# Reshaping a nanobody against a UTRA domain-containing protein

Our target was a UTRA domain-containing protein from Actinomycetes: MIPESWREHRRDDDNELLGYIDELDGRFQARTLFGFPLGKAGDETIAEHLLDSLGLSYLAERWLLTIDGRDDPITVQIAETNPEVVTLRSVDYGYEGDYGTPFTLVVPASPSQLRPERPIA

And this was the nanobody we started from: QVKLEESGGGLVQAGGSLRLSCAASGRTDSILLMGWFRQTPGKERELVAAINWRGGRPHYADSVKGRFTISRDNAKSTVYLQMNSLKPEDTAVYYCAALLGLGQDFYWGPGTQVTVSS

Let me show you around the site. On the target, a helical stretch carried the hydrophobic I46, L50, L54 and Y58, interspersed with H49, D52, S53 and S57. Loops supplied L38, G39, K40, E61 and the tail from E117 to A121, while strands contributed R11, W63 and P116.

All the structures and binding effects here were computed rather than measured, so they may be mistaken. At each step, a script changed the best design so far, which I'll call the parent. Changes always refer to the nanobody, whose binding loops are CDR1, CDR2 and CDR3, and numbering is sequential along each chain.

## Step 1. L33F and R54A

We began with a ring at position 33 in CDR1 and the removal of a positive charge at 54 in CDR2. The starting design had no reliable placement on the target, so the old contacts were unknown. Carrying L33F and R54A, the modelled complex appeared less stable than the parent's. The variant could not be placed either, leaving the loss unexplained.

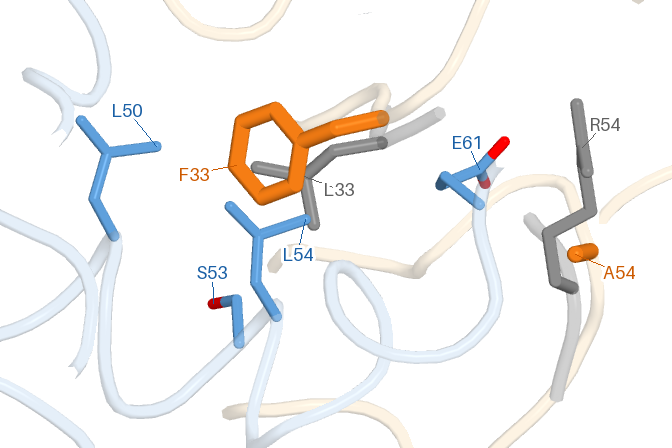
L33F and R54A near target L50, S53, L54 and E61, with old side chains gray, new ones orange and target residues blue. Each close-up shows one of several predicted models, with close polar atoms joined by dashes; the discussion ignores those that don't recur across predictions.

## Step 2. L33H and G103E

Next, L33 became a more polar histidine, and G103 in CDR3 became glutamate. Neither had known partners. The computed call for the pair was that binding went down. No dependable structure emerged, and I can't divide the blame.

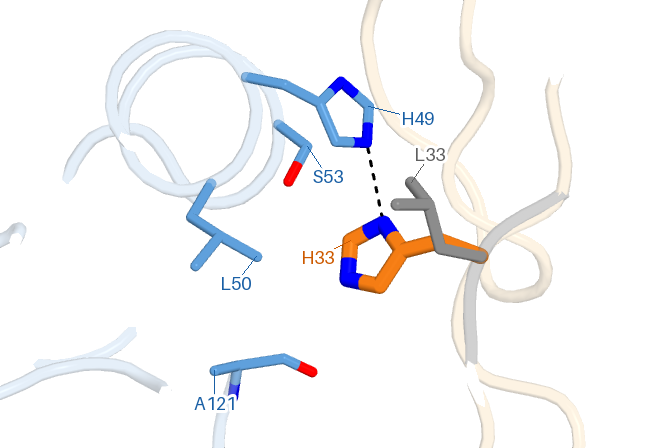
L33H near target H49, L50, S53 and A121, with the old binder laid onto the new pose.

## Step 3. R27A

This change trimmed a long, positive CDR1 side chain whose contacts were unknown. The R27A variant was predicted to keep roughly the parent's affinity. Its placement remained uncertain, and the change was left behind.

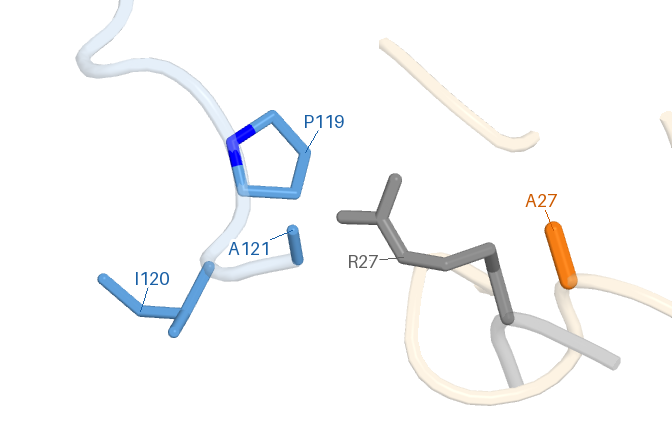
R27A with target P119, I120 and A121.

## Step 4. S30T

Still in CDR1, S30, with no assignable partner, gained a methyl group. With S30T, the modelled complex appeared about as stable as the parent's. The threonine rested against target P119, but that contact brought no evident advantage, so the starting design remained the parent.

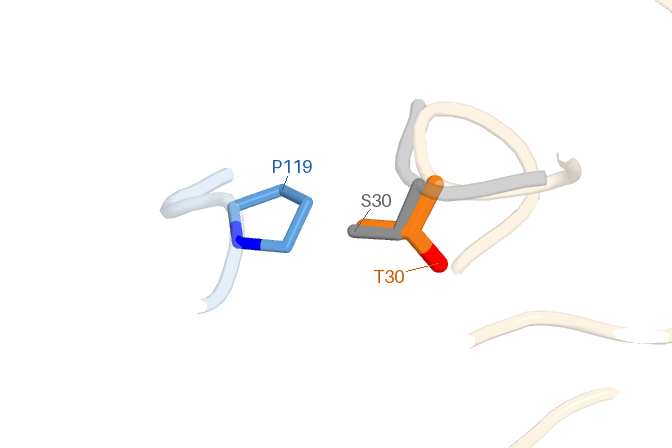
S30T beside target P119.

## Step 5. G103D

Here the CDR3 glycine at 103, its contacts still unknown, became aspartate. The prediction for G103D was that binding went up, and this became the parent. D103 lay against target F36 and used its backbone to hydrogen-bond with target K40. Glycine is unusually flexible, so aspartate may have steadied the loop. Glutamate had come with a second change in step 2, preventing a clean comparison.

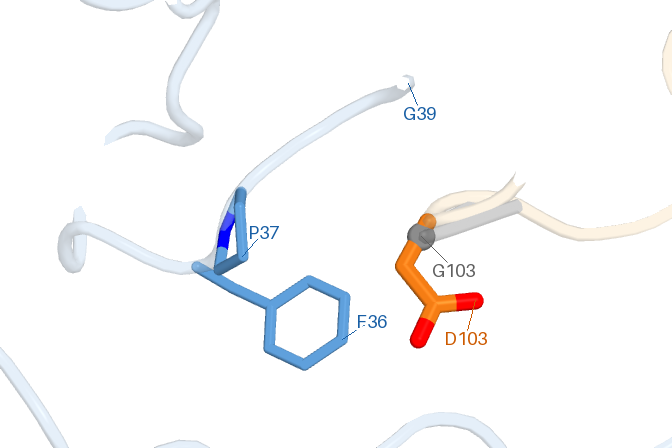
G103D with target F36, P37 and G39.

## Step 6. G101W

Nearby in CDR3, G101 had no lasting contact with the target, and it became tryptophan. The G101W variant was expected to lose a great deal of affinity. It no longer had a reliable placement; perhaps this parent's loop could not arrange itself around so large a ring.

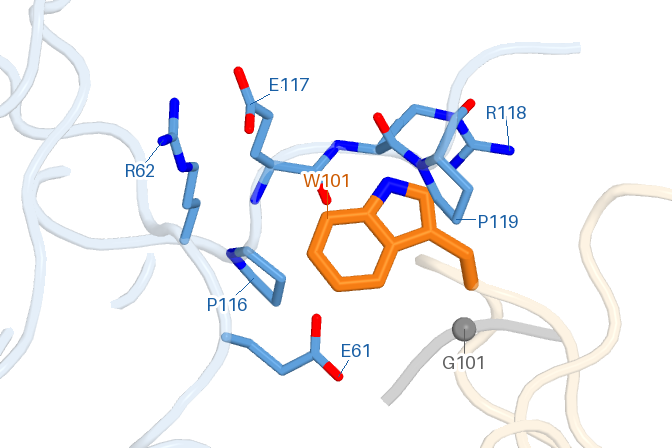
G101W overlaid on the earlier pose, with target E61, R62 and P116 through P119.

## Step 7. L99W

L99, also in CDR3, sat against target L54 before being enlarged to tryptophan. Carrying L99W, the computed complex looked less stable than the parent's. Its geometry became uncertain, possibly because the extra bulk disturbed the way this loop met the helix.

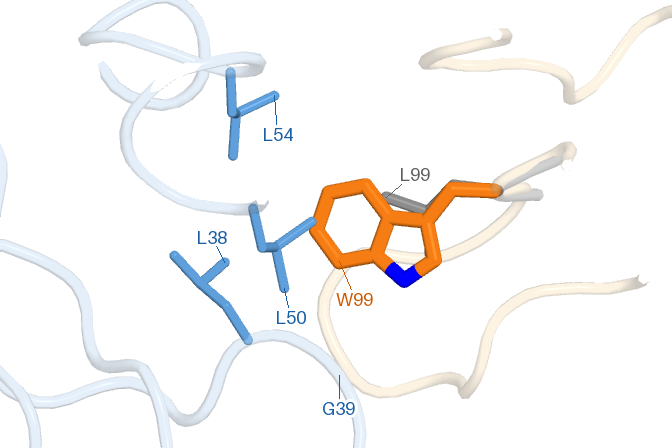
L99W with target L38, G39, L50 and L54.

## Step 8. Q104Y

Tyrosine replaced Q104, a CDR3 residue that only grazed target G39, K40 and R118. The computed call for Q104Y was that binding fell sharply. No trustworthy arrangement remained, and those light contacts hardly explained a loss of that size.

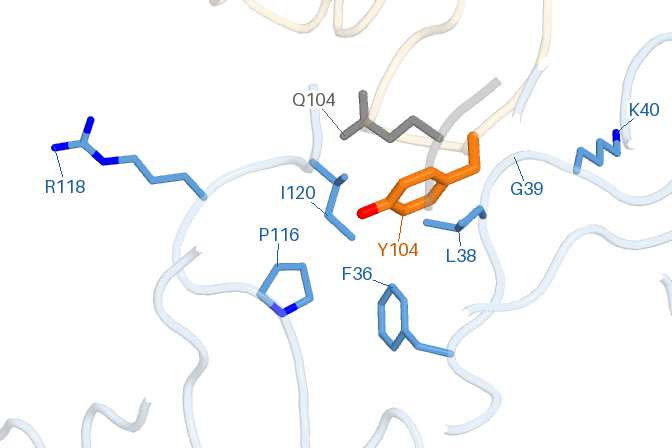
Q104Y among target L38, G39, K40, P116 and R118.

## Step 9. L99I

Back at position 99, the leucine touching target L54 became its isomer, isoleucine. The L99I variant was predicted to lose substantial affinity. Its new contacts could not be established. Isoleucine branches closer to the backbone, which suggests that shape mattered here as well as hydrophobicity.

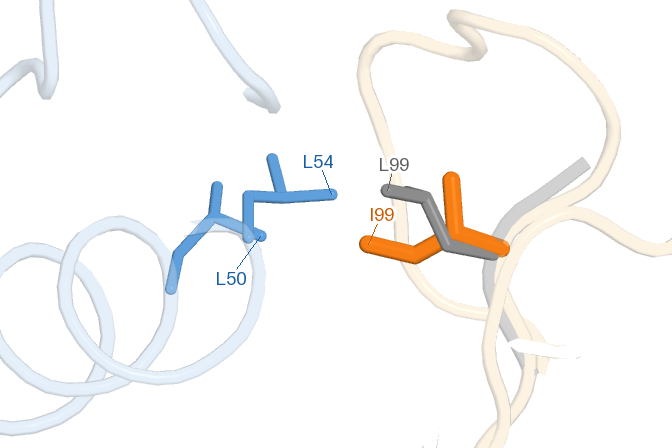
L99I overlaid on the earlier pose, with target L50 and L54.

## Step 10. L102I and D103Y

Two CDR3 neighbors changed together, to isoleucine and tyrosine. L102 had nestled among target L38, L54, Y58, W63 and P116, with a hydrogen bond between its backbone and that of target G39. D103 had met target F36 and K40. With both changes, the modelled complex appeared far less stable than the parent's. The placement was lost, perhaps through altered branching in a hydrophobic pocket, loss of the aspartate, or both.

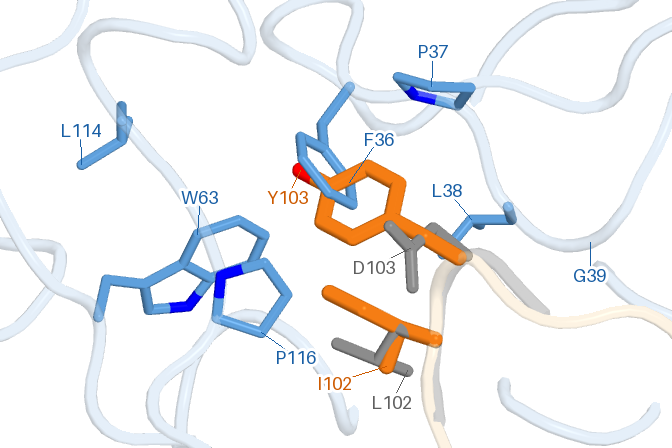
L102I and D103Y overlaid on the earlier pose, with target F36, L38, G39, W63 and P116.

## Step 11. L99Y

Now tyrosine took the place of L99, the partner of target L54. The prediction for L99Y was that binding dropped steeply. There was no dependable structure to inspect. As with tryptophan and isoleucine, I would infer that the shape suited this parent less well than leucine's.

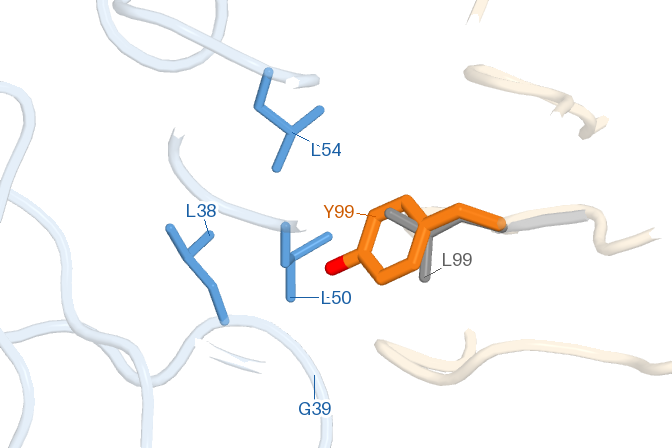
L99Y overlaid on the earlier pose, with target L38, G39, L50 and L54.

## Step 12. Q104L

Q104, lightly touching target G39, K40 and R118, became the similarly sized but nonpolar leucine. The Q104L variant was expected to give up much of the parent's affinity. It could not be placed reliably. Leucine and tyrosine both lack glutamine's amide, so that group may have mattered more than its contacts suggested.

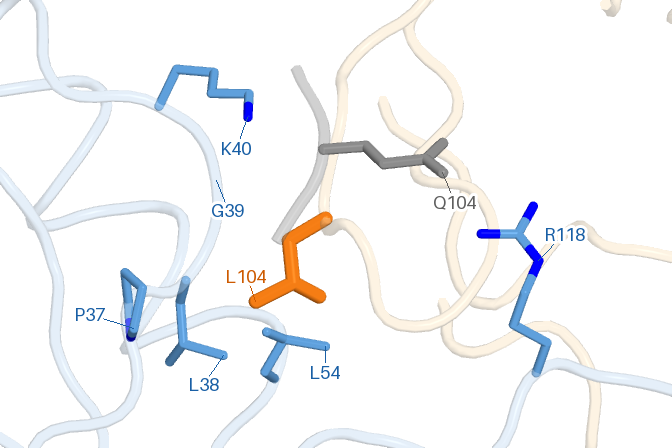
Q104L overlaid on the earlier pose, with target L38, G39, K40 and R118.

## Step 13. H59N

Over in CDR2, asparagine replaced H59, which had leaned on target D52 and S53. Carrying H59N, the modelled complex appeared more stable than the parent's. N59 formed a hydrogen bond with target S53, and a compact amide probably suited that polar patch better than a ring did. The new parent carried G103D and H59N.

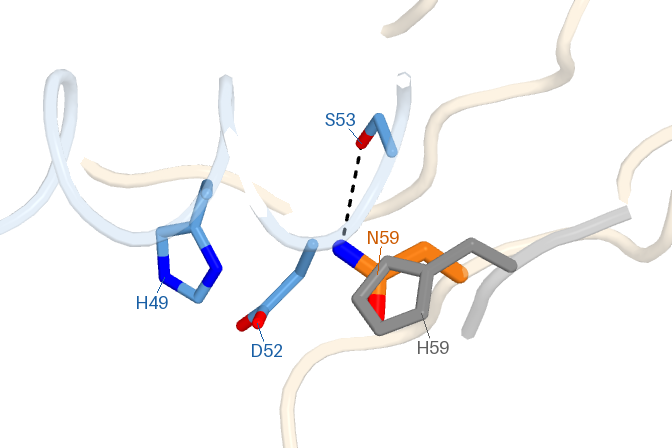
H59N with target H49, D52 and S53.

## Step 14. L100Y and L102S

In CDR3, L100, without a regular partner, became tyrosine, while L102 became serine. In this parent, L102 touched target L38, Y58, W63 and P116 and retained its backbone bond to target G39. The computed call for the pair was that binding went far down. The placement became unreliable. A small polar serine would fill that hydrophobic pocket poorly, though the tyrosine may also have contributed.

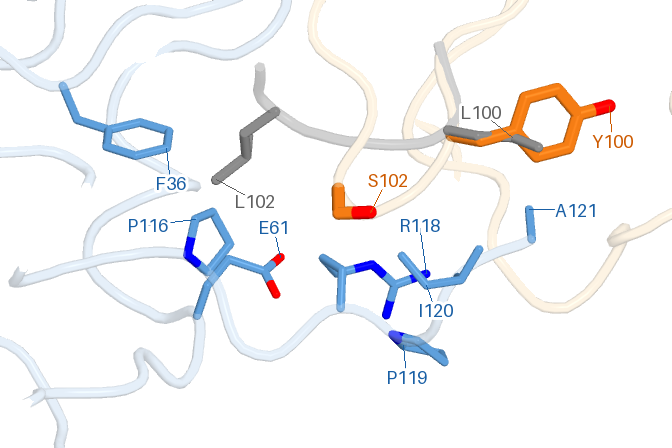
L100Y and L102S overlaid on the earlier pose, with target F36, E61, P116, R118 and P119.

## Step 15. R54T and L102R

The same pocket leucine became arginine, and R54 in CDR2 became threonine. R54 had formed a salt bridge with target E61 while lying near the target's positive R118. This variant was predicted to lose affinity heavily. No clear arrangement survived. Burying a charge and removing a salt bridge were both plausible costs.

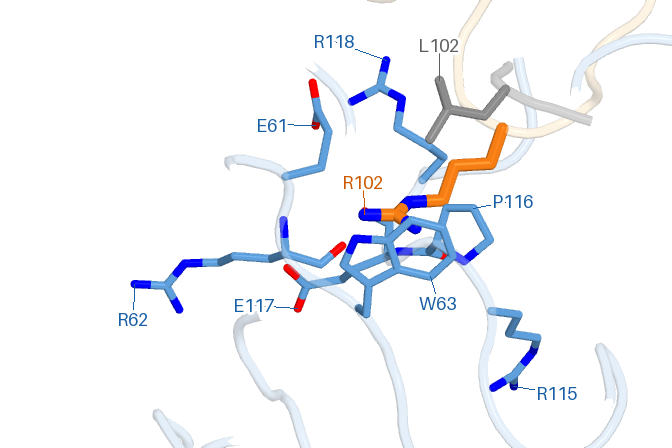
L102R overlaid on the earlier pose, with target E61, W63, P116 and R118.

## Step 16. L32F and R54A

L32 in CDR1, which just brushed target E61, became phenylalanine, and R54, salt-bridged to that same glutamate, became alanine. With L32F and R54A, the computed complex looked much less stable than the parent's. Its contacts were unresolved. Every variant lacking R54 had fared worse, consistent with a useful salt bridge, but each had carried another change too.

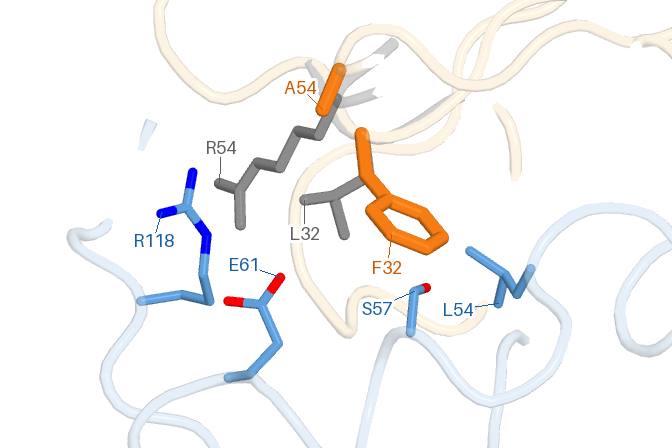
L32F and R54A overlaid on the earlier pose, with target L54, S57, E61 and R118.

## Step 17. L99W

Tryptophan returned at 99, now in the parent carrying H59N, where L99 made only glancing contact with target L50 and L54. The prediction for L99W was that binding went down. Yet W99 settled against target L38, G39, L50 and L54. Elsewhere, nanobody R57 came close to target R11, and repulsion may have offset the added packing, though the contacts gave no firm explanation.

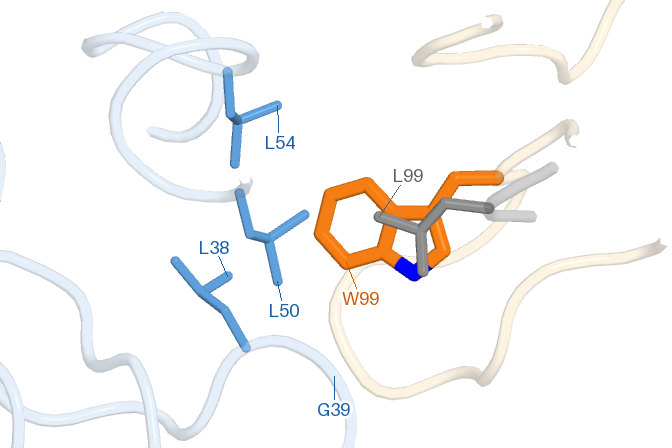
L99W beside target L38, G39, L50 and L54.

## Step 18. L99W and G101W

Here CDR3 received two tryptophans, replacing L99, which skimmed target L50 and L54, and G101, which had no consistent partner. The double variant was predicted to gain a great deal of affinity, and it became the parent.

The nanobody shifted on the target. W99 again met target L38, G39, L50 and L54. W101 lodged among target Y58, E61, W63, P116 and P119, and hydrogen-bonded to the backbone of target E117. Nanobody L102 gave up target L38, Y58 and the bond to G39, and picked up target R118. Meanwhile, nanobody L32 and L33 closed onto target L54.

Notice that adding G101W was the only difference from step 17, although G101W alone had done badly on an earlier parent. My reading is that the rings cooperated: W101 took over part of L102's pocket, while W99 covered the surface that L102 vacated around target L38.

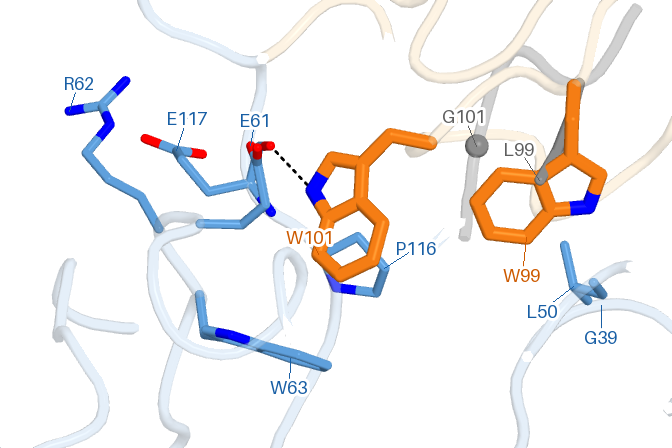
L99W and G101W with target G39, L50, E61, W63, P116 and E117.

## Step 19. L33F and R57K

L33 in CDR1, now resting on target S53 and L54, became phenylalanine. R57 in CDR2, salt-bridged to target D13 and near target R11, became lysine. Carrying both, the modelled complex appeared far less stable than the parent's.

F33 kept the leucine's partners and added target L50, and nanobody F37 reached target H49, but K57 held no lasting contact. Nanobody N52 and N59 lost their hydrogen bonds to the target's L54 backbone and S53, respectively, and L102 left target P116. The ring may have wedged the surfaces apart, or lysine may have been unable to replace arginine's reach.

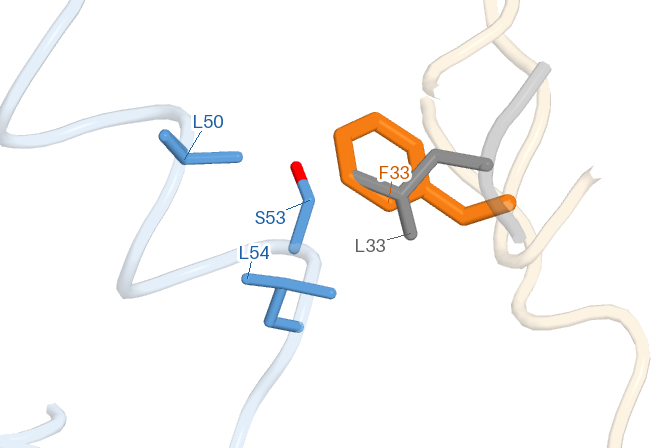
L33F with target L50, S53 and L54.

## What this target wants from a binder

The best design came from step 18. It carried H59N, L99W, G101W and G103D, and was predicted to bind far better than the start, with a confidently modelled interface: QVKLEESGGGLVQAGGSLRLSCAASGRTDSILLMGWFRQTPGKERELVAAINWRGGRPNYADSVKGRFTISRDNAKSTVYLQMNSLKPEDTAVYYCAAWLWLDQDFYWGPGTQVTVSS

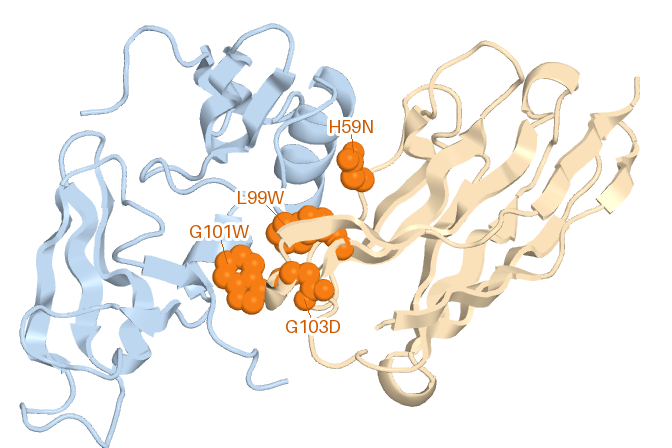
The whole final complex, with the target pale blue, the binder pale orange and side chains that differ from the start as orange spheres.

So what should you take away? The predictions favored tryptophans together at nanobody positions 99 and 101, covering the target's hydrophobic patches around L38 and L54 and around Y58, W63 and P116. Leucines at 32, 33 and 102 completed that core, while nanobody F37 and F106 covered target I46.

Around the core, they favored polar partners: asparagines at 52 and 59 bonding to the target helix, and glutamine at 104 bonding to the backbone of target G39. Nanobody D29, R54, R57 and D105 formed salt bridges with target R118, E61, D13 and K40, respectively, though none was tested alone. Aspartate at 103 helped early but had no final contact, so its role may have been to shape the loop.

The predictions argued against either tryptophan alone, isoleucine or tyrosine at 99, and leucine or tyrosine at 104. They also disfavored every paired change that replaced L32, L33, R54, R57 or L102. Above all, they favored bulk that fitted the whole loop and left the surrounding hydrogen bonds and salt bridges intact.